# Side-chain replacements in an antibody Fv against a GNAT family N-acetyltransferase

The target was a GNAT family N-acetyltransferase, or possibly one domain of it: MSLRADRPARRGDPVTDDDVEIVRDDEASRYRLLLGGGQAGFAKFRASPGRIIFTHTVVDPAFEGRGLGSMLARFVVEDAVRRGERIVPRCPFIAAWLRKHPGYEESIDWPGGQPATA

The starting binder was an antibody Fv: VH: EVQLVQSGAEVKKPGESLKISCKGSGYTFTSYVIGWVRQMPGKGLEWMGDIDPAYSFPTYSEKFKVQVTISADKSISTAYLQWSSLKASDTAMYYCARMRLEPRTSDDYGLDYWGQGTLVTVSS VL: DIVMTQTPLSLSVTPGQPASISCRSSQSLVVLNRYNYLHWYLQKPGQSPQLLIYKASNRFSGVPDRFSGSGSGTDFTLKISRVEAEDVGVYYCSQDYSTQETFGQGTKVEIK

Binder residues carry the prefix H: or L: for the heavy or light chain, and target residues carry none. Numbering is sequential along each chain and follows no antibody scheme. All structures and outcomes here were computed, not measured.

## The site

The Fv lay across several target strands and their neighboring loops, a surface rich in basic side chains. In CDR-H2, H:D50 and H:D52 formed salt bridges with R46 and R90, respectively, while H:Y55 rested against V88, R90 and P111. CDR-H3 reached T55, H56 and P92. In the light chain, CDR-L1 covered the patch around F42, and CDR-L3 ran along E27 to R30.

Each variant was made from the best design so far and compared with it.

## L:S98D

L:S98, in CDR-L3, hydrogen-bonded to the backbone of E27. The predicted effect of replacing it with aspartate was strongly unfavorable for binding.

The variant could not be placed reliably on the target, and serine stayed. Aspartate cannot donate a hydrogen bond as a hydroxyl does, and its charge may have been repelled by D26 and E27.

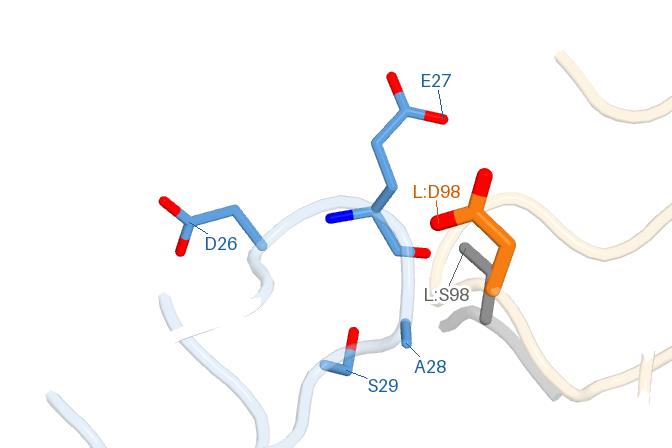
L:S98D, with the old side chain in gray, the new one in orange, and target residues D26, E27, A28 and S29 in blue. Dashes in these pictures mark polar contacts in a single prediction; some don't hold up in repeat predictions, and the text doesn't count them.

## H:D108Y

H:D108, in CDR-H3, made a hydrogen bond to H56. Given tyrosine here, the binder was expected to bind the target far better.

H:Y108 packed against T55, and its backbone hydrogen-bonded to K44. Nearby, H:D107 gained a salt bridge with K44, and both it and H:T105 settled against H56. The salt bridge from L:R34 to D60 and a backbone hydrogen bond from L:T99 to S29 were lost. The benefit probably came from a better seating of the whole loop as well as from the ring itself. H:D108Y was carried forward.

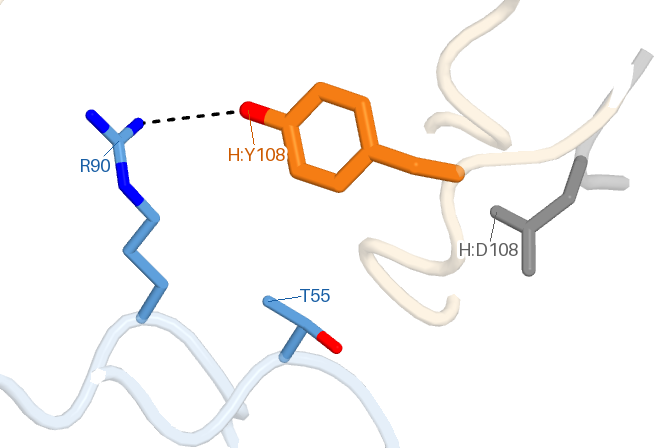
H:D108Y beside target residues T55 and R90.

## L:Y97D

L:Y97 lay against A28 and R30, hydrogen-bonded to R32, and held R30 through its backbone. Aspartate in its place made the modelled binding far worse.

No dependable pose emerged, and tyrosine was retained. An acid might seem suited to the nearby arginines, but its charge apparently could not make up for the lost packing surface.

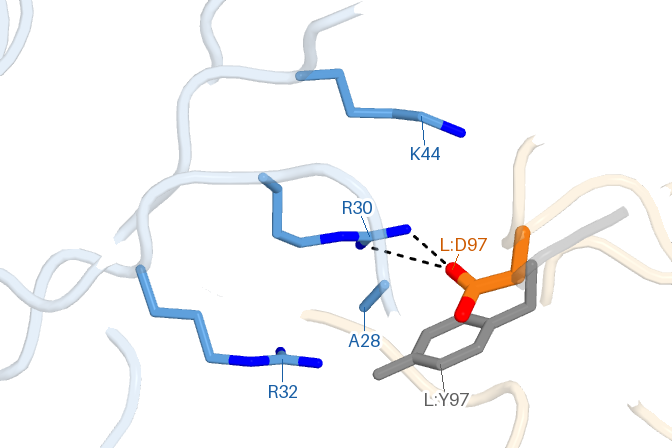
L:Y97D among target residues A28, R30, R32 and K44.

## H:D107H

H:D107 formed a salt bridge with K44 and leaned on H56. With histidine at this position, predicted binding was sharply down against the best design so far.

The complex became uncertain, so aspartate stayed. A largely neutral imidazole cannot offer lysine a negative charge, which likely accounted for the drop.

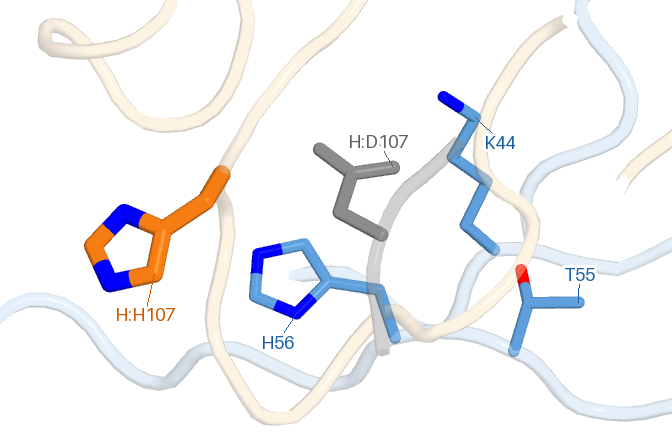
H:D107H near target residues K44, T55 and H56.

## H:F57I

H:F57, in CDR-H2, rested on S48 and R51 in the best design so far. When it became isoleucine, computed binding stayed about where it was.

H:I57 kept those partners, added packing against I53 and made a backbone hydrogen bond to R46. Elsewhere, H:S106 gained a hydrogen bond to the R90 backbone, while L:S98 lost its bond to E27. The aromatic ring seemed dispensable, but the replacement offered no clear advantage and was not kept.

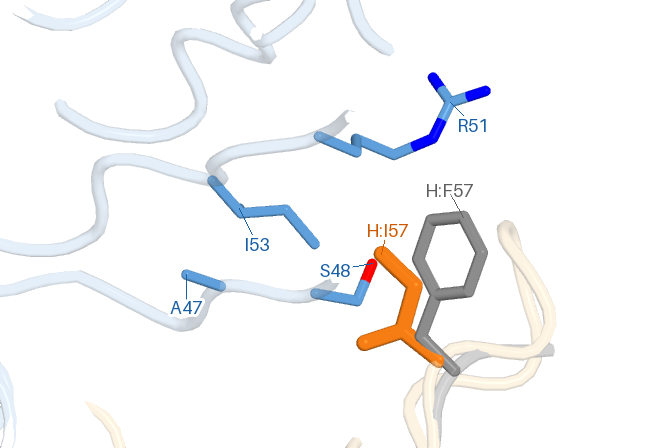
H:F57I with target residues A47, S48, R51 and I53.

## L:L32H

L:L32, in CDR-L1, nestled against Q39, A40, G41, F42 and V58. A histidine replacement was predicted to be highly unfavorable for binding.

The variant had no convincing docked arrangement and was set aside. This mostly nonpolar patch probably suited a branched hydrocarbon better than a flat, polar ring.

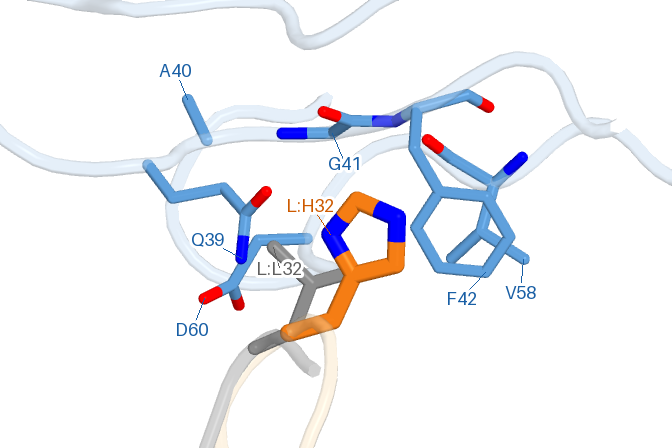
L:L32H at target residues Q39, A40, G41, F42, V58 and D60.

## H:T105S

H:T105 packed against H56 and also hydrogen-bonded to it through the main chain. Given serine instead, the binder was expected to bind much worse.

Its position on the target was unresolved, and threonine remained. Serine keeps the hydroxyl but lacks the methyl group, so the loss may have reflected poorer packing or a loop no longer restrained by β-branching.

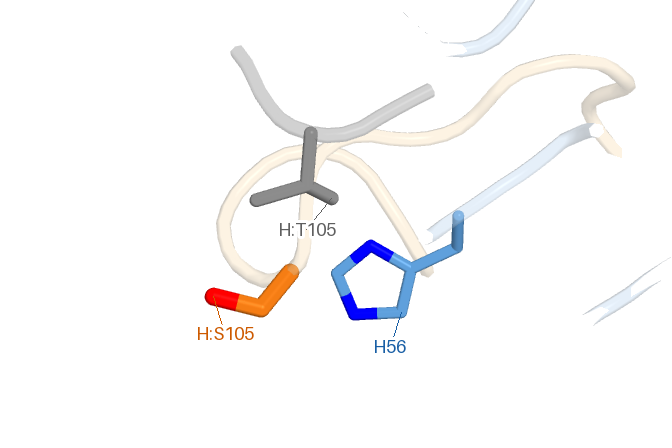
H:T105S next to target residue H56.

## L:Y97M

L:Y97, with its contacts to A28, R30 and R32, was next replaced by methionine. In the prediction, this made the Fv bind about the same.

H-bonding from the backbone to R30 survived, as did packing on that arginine, while the A28 and R32 contacts disappeared. Set beside the aspartate result, this suggested that a sizeable nonpolar surface against R30 mattered more than the tyrosine hydroxyl. Tyrosine stayed in the design.

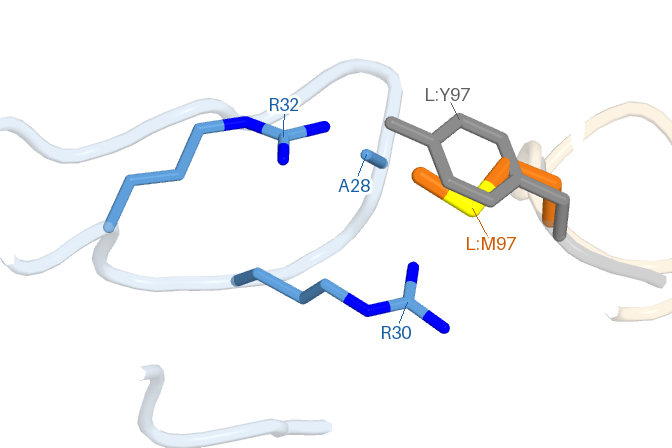
L:Y97M beside target residues A28, R30 and R32.

## H:D107Q

Glutamine took the place of H:D107, the partner of K44 and H56. Modelled binding fell far below that of the best design so far.

No trustworthy pose was found, and the variant was dropped. Glutamine can form hydrogen bonds but is longer and uncharged. Together with histidine, it pointed to a need for negative charge near K44, although size may also have mattered.

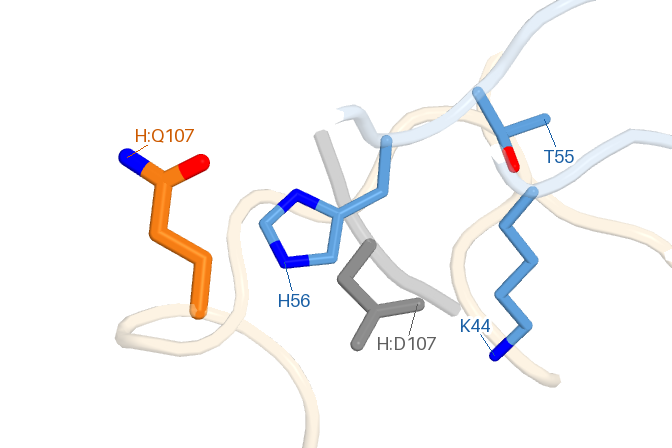
H:D107Q with target residues K44, T55 and H56.

## H:T30N

H:T30, in CDR-H1, reached R90 through a backbone hydrogen bond. With asparagine there, predicted binding held roughly steady.

H:N30 made the same bond, presumably because a main-chain contact depends little on the side chain. The replacement was not carried forward.

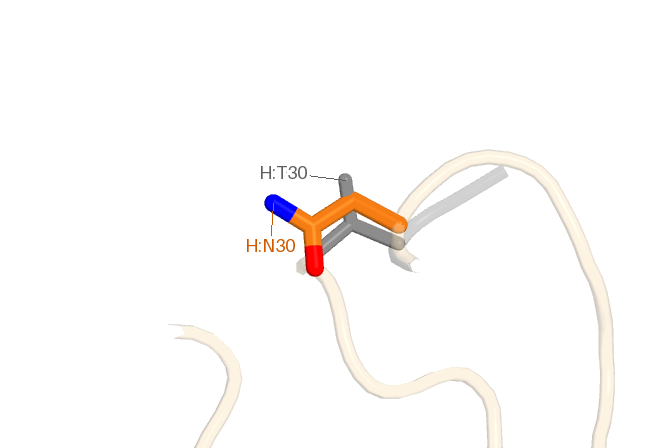
H:T30N, with no target residue near enough to be drawn.

## H:V33Y

H:V33, also in CDR-H1, sat against R46. The computed effect of tyrosine here was very unfavorable for binding.

The variant lacked a well-defined binding mode, and valine was kept. The large ring may have crowded R46 and R90, the arginines paired with the acids of CDR-H2.

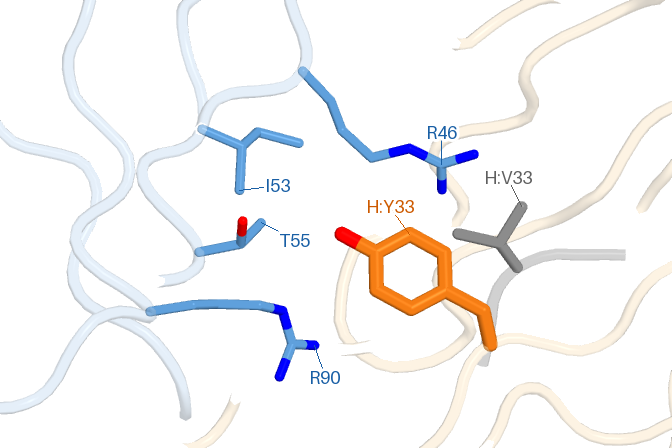
H:V33Y among target residues R46, I53, T55 and R90.

## H:T105L

H:T105, which met H56 through both packing and a backbone hydrogen bond, was changed to leucine. With this replacement, the binder was expected to bind far worse.

The model gave no reliable complex, so threonine again remained. Added hydrocarbon did not appear to be a substitute for shape: neither leucine nor serine has threonine's compact β-branch.

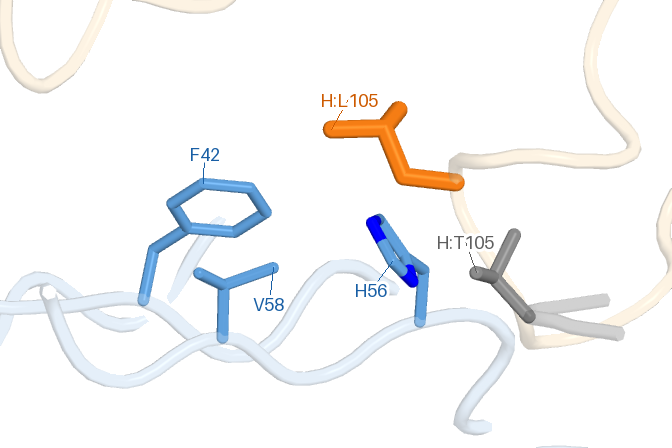
H:T105L near target residues F42, H56 and V58.

## L:Y37F

L:Y37, in CDR-L1, only grazed R30, K44 and H56. Changing it to phenylalanine made predicted binding much worse.

The pose could not be settled, and tyrosine was retained. Such light contacts did not explain so large a loss. The missing hydroxyl may have helped to organize the binder's own loops.

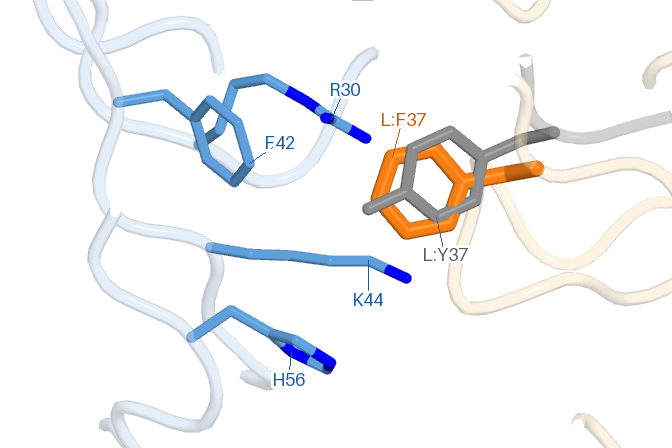
L:Y37F with target residues R30, F42, K44 and H56.

## H:F57V

H:F57, still lying on S48 and R51, was replaced by valine. Computed binding was up relative to the best design so far.

H:V57 packed against I53 instead. A small branched side chain may have fitted this surface more easily, though the contacts did not explain why valine helped when isoleucine, which also reached I53, had not. H:F57V was carried forward alongside H:D108Y.

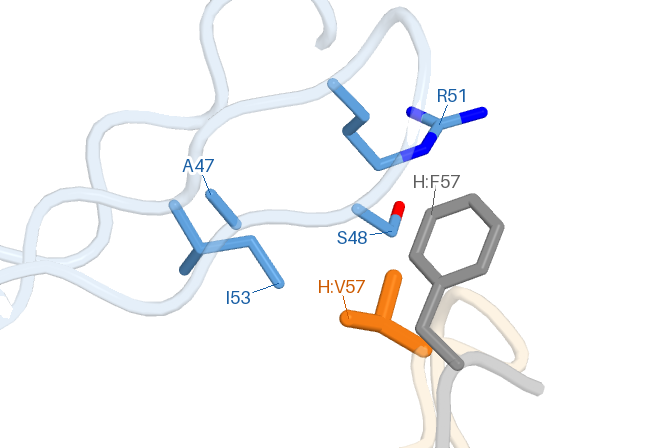
H:F57V beside target residues A47, S48, R51 and I53.

## H:P58I

H:P58, the next residue in CDR-H2, had no consistent contact with the target. When it became isoleucine, predicted binding went up by a large margin.

H:I58 itself merely brushed A47 and S48, but its neighbor H:V57 gained packing against R46, A47 and R51. Removing proline's backbone constraint plausibly let this segment lie closer to the target strand. H:P58I was kept as well.

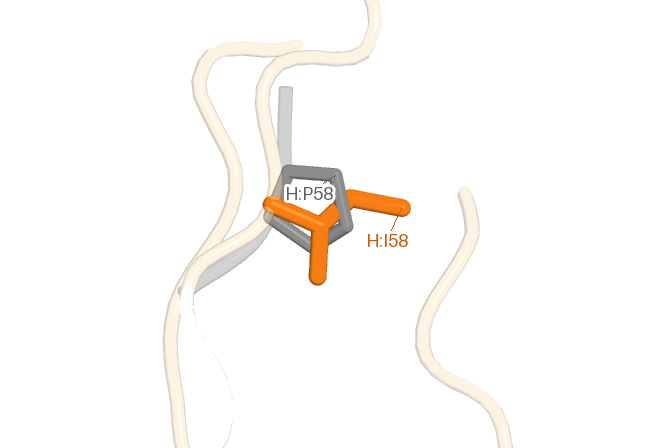
H:P58I, with no target residue close enough to appear.

## H:S106H

H:S106, in CDR-H3, hydrogen-bonded to the backbone of R90. The modelled effect of histidine here was about neutral for binding.

H:H106 gave up that bond and rested against P92, so the new packing may have offset the lost polar contact. Serine stayed.

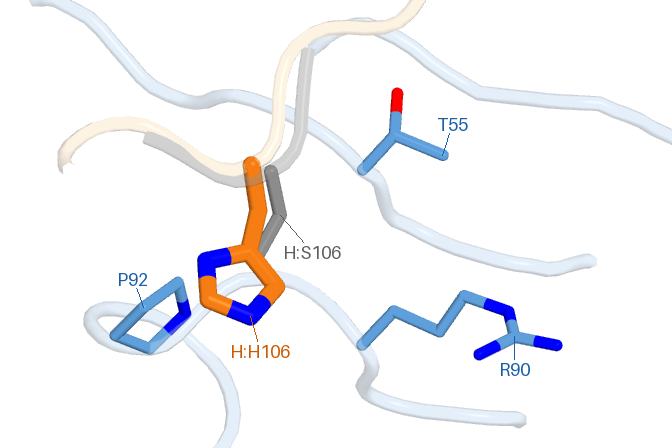
H:S106H near target residues T55, R90 and P92.

## The final design

The best design overall combined H:D108Y, H:F57V and H:P58I, and was predicted to bind far better than the start, with a confidently modelled interface.

Its sequence was: VH: EVQLVQSGAEVKKPGESLKISCKGSGYTFTSYVIGWVRQMPGKGLEWMGDIDPAYSVITYSEKFKVQVTISADKSISTAYLQWSSLKASDTAMYYCARMRLEPRTSDYYGLDYWGQGTLVTVSS VL: DIVMTQTPLSLSVTPGQPASISCRSSQSLVVLNRYNYLHWYLQKPGQSPQLLIYKASNRFSGVPDRFSGSGSGTDFTLKISRVEAEDVGVYYCSQDYSTQETFGQGTKVEIK

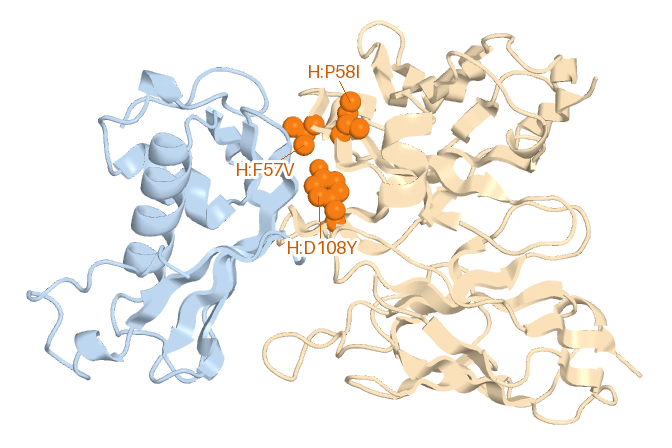
The whole final complex, with the target in pale blue, the binder in pale orange, and the side chains that differ from the start as orange spheres.

## What this target wants from a binder

In CDR-H3, the predictions favored tyrosine at H:108 against T55 and R90, aspartate at H:107 for K44, and threonine at H:105 beside H56. In CDR-H2, they favored a compact valine at H:57 followed by isoleucine rather than proline at H:58, a replacement tested only with that valine present. H:D50 and H:D52 paired with R46 and R90 in both the starting and final models, but were never varied.

In the light chain, the predictions favored leucine at L:32 on the F42 patch, tyrosine at L:37, a large and mostly nonpolar residue such as tyrosine or methionine at L:97, and serine at L:98 for the E27 backbone.

H:30 and H:106 each tolerated the one alternative tried. The predictions argued against acids at L:97 or L:98, neutral residues at H:107, a polar ring at L:32, a bulky ring at H:33, and even the loss of the methyl group of H:T105 or the hydroxyl of L:Y37.